# Fitting a helical minibinder to a Weissella capsid protein

This site on the capsid protein from Weissella posed a problem of mixed chemistry. Its loops presented proline, leucine and methionine alongside glycines that offered only backbone, while its strands carried acidic side chains. A binder had to cover the nonpolar surfaces without taking polar groups out of water and leaving them unpaired.

The target sequence was: MDLLNQLAKKVNQLDLSEPLTKSNINADYKFGIYTLPGSKIVEEDMAGNQEKLIPIEIAYRSNDYTKATNMLTQVSDMLNNLSQLDTDESYSFNRLDIEPQPYATGLMINDEGVFLLDFSVTITTKKERVYD

The starting design, a minibinder of 94 residues, was: GPHDARIAELKEILYQLQVAAAPLQAQAVPLQAKHDALFAELDAMGNDGPDEMVDEYYRVRKVLRKLFAKLFPYTQAIFATIARIKELQAEDNN

A model of the two together, with the target as the first chain:
Amino acid sequence: MDLLNQLAKKVNQLDLSEPLTKSNINADYKFGIYTLPGSKIVEEDMAGNQEKLIPIEIAYRSNDYTKATNMLTQVSDMLNNLSQLDTDESYSFNRLDIEPQPYATGLMINDEGVFLLDFSVTITTKKERVYD
Amino acid sequence: GPHDARIAELKEILYQLQVAAAPLQAQAVPLQAKHDALFAELDAMGNDGPDEMVDEYYRVRKVLRKLFAKLFPYTQAIFATIARIKELQAEDNN
């Protein structure tokens, strides 16, 4: 399932000053996307289709408060308008729901502030098939 | 350079903001460590982590977000002060 790769691809199409990678932020990575714990199946039908809710976080490390908030606002606006997403065919994209607006935290990494954007993605998958 | 006195004043303001923020930052440090440890354990389990551990992760996360809300005005002022100092230093070097 390539959900994070496809989301990162959409974000990177915005030509931001830092590339988004599938990673937590640290000394080497300033801009990261990852899943949060507690992904869950919210519905399942009789055909074995499962609707899953996947909580996701984007984090950005910067000491430029205005630049960071402007950048994550652009990401939030693009994600909020996302109507479709390419997939590797292991799932289908249903919708994306933005949590509260991007914000500064009090967290510091290498003398830079951490800024967060939280959202969830709802997808549909099929139960594993039985092979002979 | 021409801005030396203003830069010194801003550095004093920055110090005072950092001192005022320090107790809240100190409260956040152990909670951040617990948050990061729970995240790493749950990530290693995939989606098979116990519900109690997921609940504890989000409880710690909620407490941290309340601390971050209290830190927010200090963080904003600190970064604005740093940015202003850098701006004046750049003007003095041009």

All complexes described here were modeled, and the binding outcomes were predicted from them, not measured.

At the start, binder Phe39 and Leu42 on helix 1 and Tyr57 and Tyr58 on helix 2 gathered around target Pro37. Further along helix 2, Arg61 and Arg65 faced the target's acidic strands, and Phe68, Leu71, Phe72, Gln76 and Phe79 covered the region around target Tyr65 and the Ala104–Met108 loop. Each variant was made from the running best, initially this design, and compared with it.

## The binder loop and the acidic strands

N47D, in the binder's loop between helices 1 and 2, was expected to make no real difference to binding. The asparagine had only grazed target Gly38 and Ser39, and the aspartate did no more than brush target Lys52. Opposite charges meeting so loosely probably gained little, and the mutation was not kept.

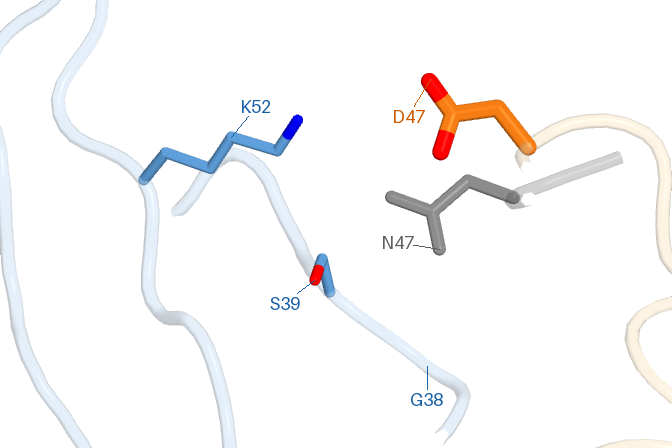
Binder mutation N47D, with the old side chain in gray, the new one in orange, and target Gly38, Ser39 and Lys52 in blue. Throughout, dashed lines are the polar contacts of just the one model drawn; some don't hold up in repeat predictions, and the text doesn't count them.

Reversing a charge on helix 2 with R61D was also predicted to be neutral. Arg61 had lain against target Leu36 and formed salt bridges with target Glu57 and Asp118, whereas the aspartate held no lasting contact. Other residues may have compensated: binder Arg65 picked up target Glu57, and binder Phe79 reached target Asp111 and Glu112. The running best kept its arginine.

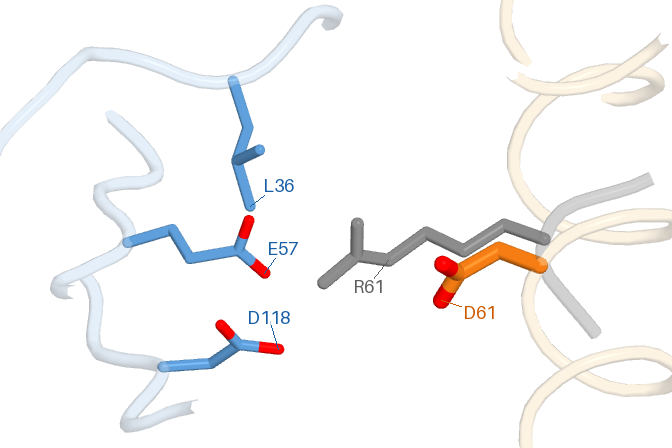
Binder mutation R61D beside target Leu36, Glu57 and Asp118.

Q32M on helix 1, paired with R61A on helix 2, was expected to hurt, and both were dropped. Methionine rested on target Leu107 as glutamine had, while alanine gave up the arginine's packing and salt bridges. It was tempting to blame that loss, but R61D had shed the same contacts without penalty. The cost could not be assigned to either mutation alone.

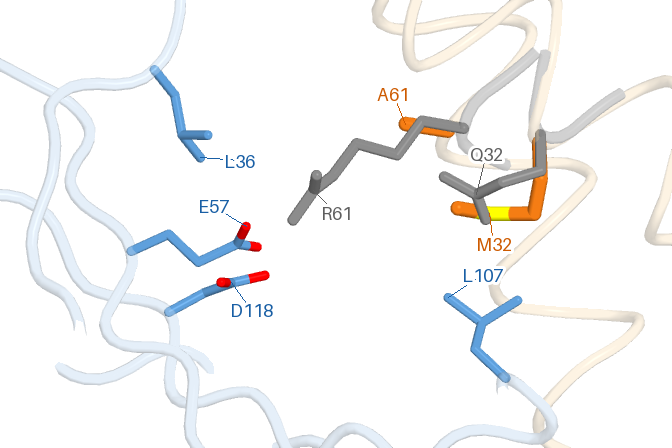
Binder mutations Q32M and R61A with target Leu36, Glu57, Leu107 and Asp118.

## Across the target's Pro37 and Leu107 loops

The combination of G49Q in the binder loop and Q76K on helix 2 was expected to help. Where glycine had made no steady contact, Gln49 lay against target Pro37 and hydrogen-bonded to the backbone of target Gly38, a natural partner for an amide. Lys76, in this model, lost the glutamine's contact with target Tyr65. The new loop contacts offered a plausible explanation, although neither mutation was tested alone. Both entered the running best.

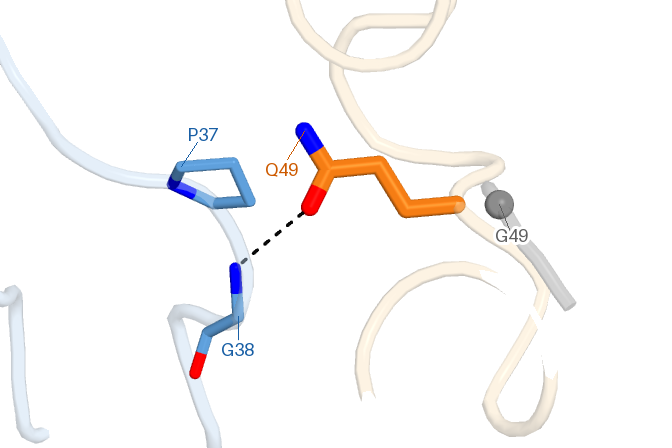
Binder mutation G49Q next to target Pro37 and Gly38.

Adding a hydroxyl on helix 2 through F68Y left predicted binding about the same. Either ring covered target Thr105, Gly106 and Leu107, where the glycine let a flat side chain approach the backbone. The hydroxyl apparently added nothing useful, so Phe68 stayed.

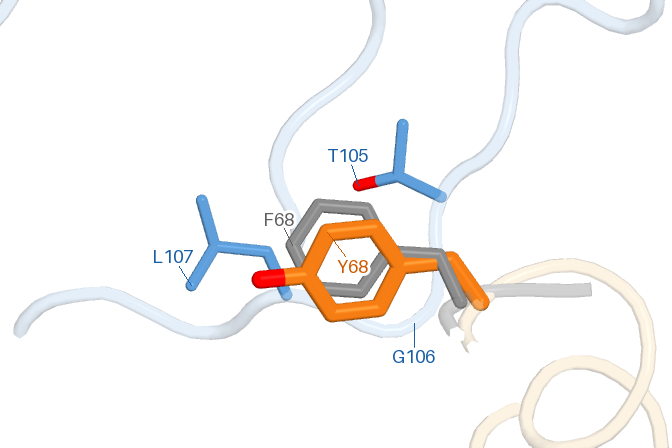
Binder mutation F68Y with target Thr105, Gly106 and Leu107.

On helix 1, Q32I was expected neither to help nor to hurt, and it was set aside. Isoleucine met target Leu107 just as glutamine had. A nonpolar side chain might seem the better match for leucine, but glutamine's methylene groups may already have supplied enough packing.

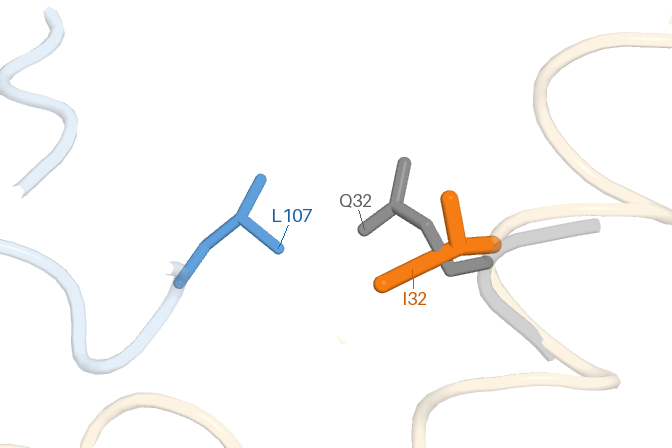
Binder mutation Q32I beside target Leu107.

No appreciable change in binding was predicted for R65Y on helix 2. In the running best, Arg65 had a hydrogen bond to target Gln101 and a salt bridge with target Asp118. Tyrosine instead leaned on target Leu116, and binder Gln32 came away from target Leu107. This looked like an even trade of polar contacts for nonpolar ones, and Arg65 was retained.

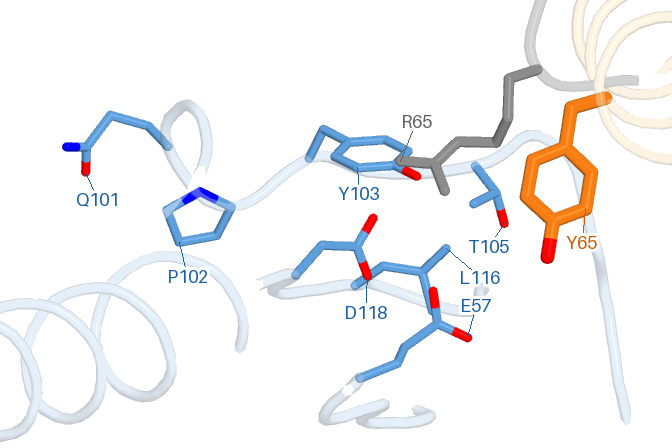
Binder mutation R65Y among target residues including Gln101, Tyr103, Leu116 and Asp118.

V54N, early in helix 2, was expected to hurt and was not carried forward. Valine had sat against target Gly38, whereas asparagine only skimmed target Pro37 and Gly38. The side chains are similar in size, so the likely cost was exchanging a snug nonpolar contact for an amide with no partner on the target.

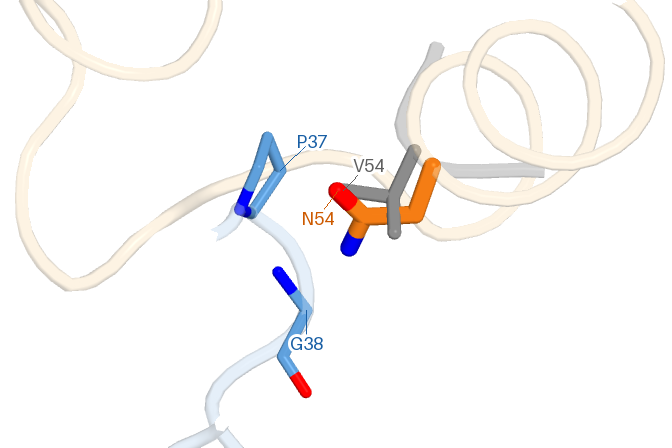
Binder mutation V54N near target Pro37 and Gly38.

Back on helix 1, Q32V came out level in predicted binding, and glutamine stayed. The shorter valine scarcely reached target Leu107, against which Gln32 had packed. Taken with the isoleucine variant, this suggested that little depended on that particular contact.

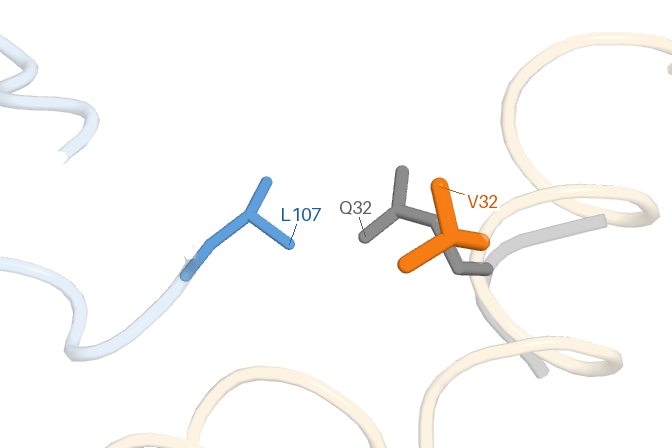
Binder mutation Q32V with target Leu107.

Enlarging a ring on helix 2 with Y58W was expected to have no net effect. Tyrosine had packed against target Pro37 and hydrogen-bonded to its backbone. Tryptophan, whose ring NH can also donate a hydrogen bond, preserved the backbone link and shifted its packing to target Leu36 and Pro55. Either aromatic donor seemed to serve, and the running best kept Tyr58.

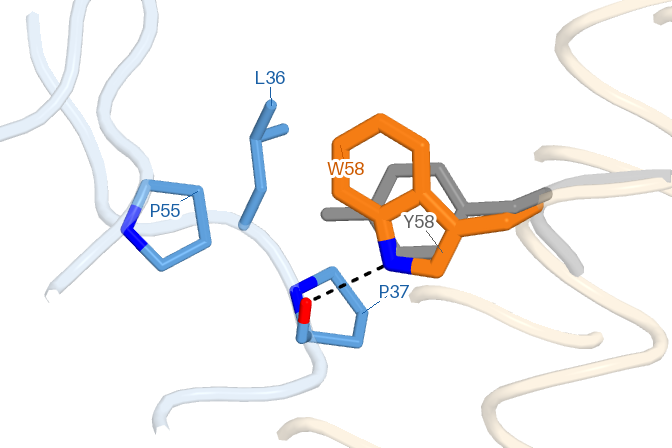
Binder mutation Y58W with target Leu36, Pro37 and Pro55.

## Along helix 2

T75L, toward the far end of helix 2, was expected to help and joined the running best. Threonine had touched target Met108, while leucine settled against target Tyr65. Leucine suits both an aromatic neighbor and a helical backbone, and either property could have contributed.

The contacts also shifted elsewhere, so the gain need not have been local. Binder Arg61 acquired a hydrogen bond to target Tyr103, and binder Arg65 packed against that same tyrosine, giving up its earlier hydrogen bond to target Gln101 and its salt bridge with target Asp118. Binder Phe68 lost touch with target Leu107.

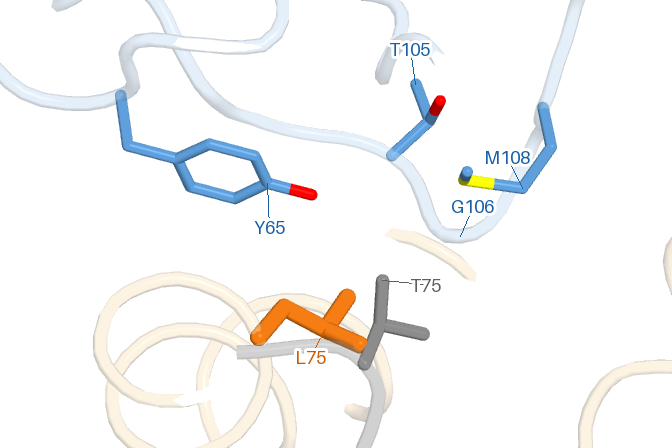
Binder mutation T75L with target Tyr65, Thr105, Gly106 and Met108.

Against this new running best, Y58L was expected to hurt, and it was discarded. Leucine could not replace the tyrosine's hydrogen bond to the backbone of target Pro37, and it maintained no packing with the target either. Since tryptophan had been tolerated, the position appeared to need the reach of a ring, a hydrogen-bond donor, or both.

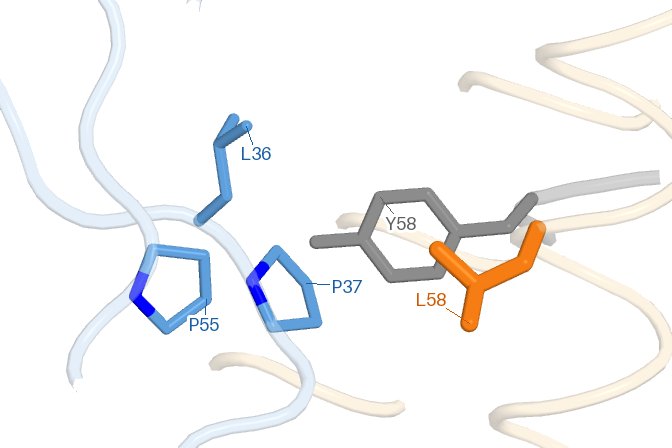
Binder mutation Y58L beside target Leu36, Pro37 and Pro55.

R65P, in the middle of helix 2, was expected to hurt badly. Arg65 now hydrogen-bonded to the backbone of target Gln101 and lay on target Tyr103, and proline kept only the latter contact. Further along, binder Leu75 and Lys76, both touching target Tyr65 in the running best, came away from it, and binder Phe79 left target Asn63. Tyrosine had been acceptable at position 65, so the probable cause was distortion of the helix by proline, which lacks a backbone NH. The arginine remained.

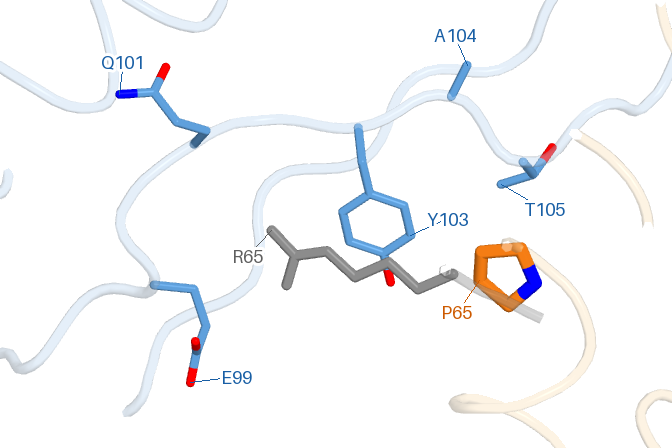
Binder mutation R65P with target Glu99, Gln101, Tyr103, Ala104 and Thr105.

The conservative mutation R59K on helix 2 was predicted to leave binding unchanged and was not adopted. Neither side chain engaged the target consistently, and the positive charge was preserved, so the interface had little to respond to.

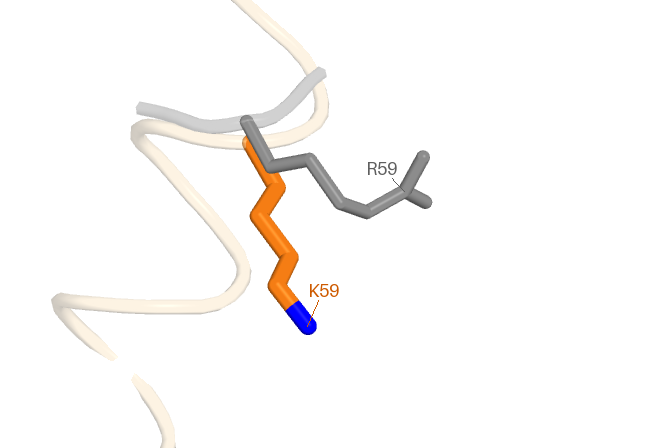
Binder mutation R59K, with no target residue near enough to be drawn.

## Around target Pro37 and Tyr65

Together, L42I on helix 1 and Y57S on helix 2 were expected to hurt severely, and neither was kept. Isoleucine maintained the leucine's contact with target Pro37, but serine lost the tyrosine's, and binder Gln49 also slipped off that proline. Aromatic rings pack well against proline, so opening this cluster was a reasonable explanation. Without separate variants, however, a cost from placing β-branched isoleucine in the helix could not be excluded.

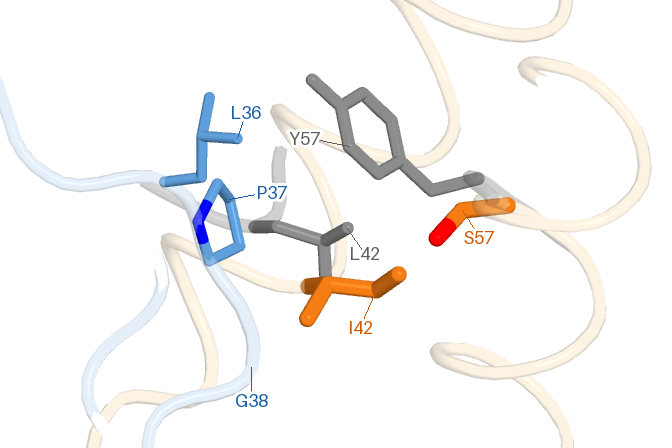
Binder mutations L42I and Y57S with target Leu36, Pro37 and Gly38.

Trimming a helix 1 side chain with F39A was expected to matter little. Phenylalanine had touched target Pro37, and alanine made no stable contact in its place. The contacts did not explain why this loss was tolerated. The running best retained Phe39.

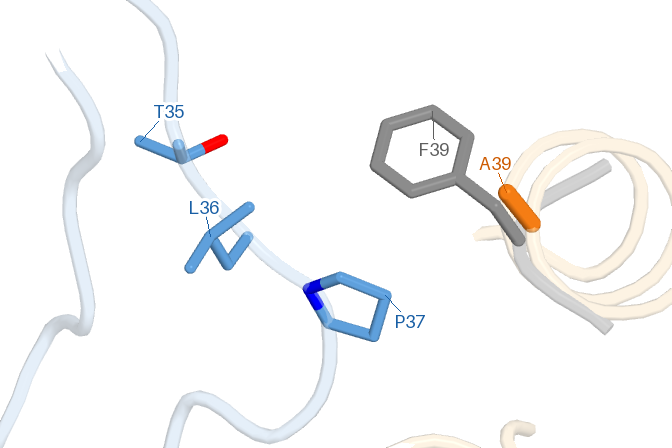
Binder mutation F39A near target Thr35, Leu36 and Pro37.

F72D on helix 2 was expected to help, and this variant became the running best. Phenylalanine had lain against target Tyr65 and Ala104. Aspartate gave up the alanine but stayed against the tyrosine and added a hydrogen bond to it, a carboxylate being a good acceptor for a phenolic hydroxyl. On helix 1, binder Gln25 and Ala28 now reached target Leu107, and binder Phe39 met target Leu36, while on helix 2 Leu75 left target Tyr65. The benefit may have come from the hydrogen bond, from the helices reseating once the bulky ring was gone, or from both.

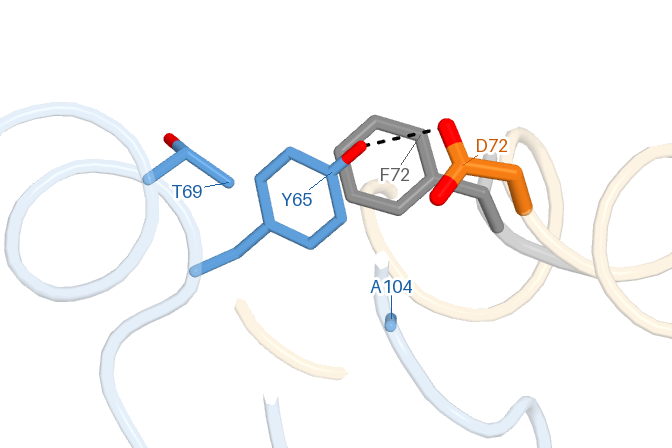
Binder mutation F72D with target Tyr65, Thr69 and Ala104.

## The whole interface

The best design overall carried G49Q, F72D, T75L and Q76K, and ranked far above the start in predicted binding, with a confidently modeled interface.

Its sequence was: GPHDARIAELKEILYQLQVAAAPLQAQAVPLQAKHDALFAELDAMGNDQPDEMVDEYYRVRKVLRKLFAKLDPYLKAIFATIARIKELQAEDNN

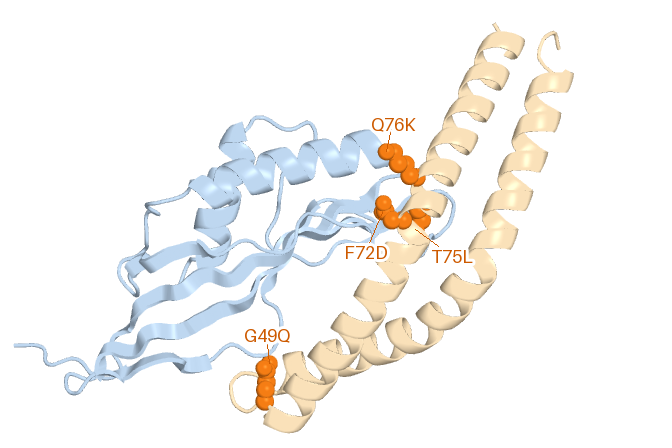
The final complex, with the target in pale blue, the binder in pale orange, and the side chains that differ from the start as orange spheres.

The predictions favored a close wrap around target Pro37 and Gly38. That meant an aromatic hydrogen-bond donor, tyrosine or tryptophan, at binder position 58, a compact nonpolar side chain at 54, and the Leu42 and Tyr57 pair left intact. Binder Gln49, favored in combination with Lys76, extended the wrap with a hydrogen bond to the target backbone.

At the other end, they favored aspartate over phenylalanine at binder position 72, facing target Tyr65, and leucine over threonine at 75, which finally rested on target Gly106 and Met108. Binder Phe68, Leu71 and Phe79 completed that nonpolar surface, although the last two were never varied. Binder positions 32, 39, 47 and 59 accepted the single mutations tried, and either Arg61 or Arg65 could give up its salt bridging without predicted cost.

The changes to avoid, on these predictions, were proline in the middle of helix 2, L42I with Y57S, Q32M with R61A, and substitutions at binder positions 54 or 58 that loosened their hold on the target's Pro37 loop.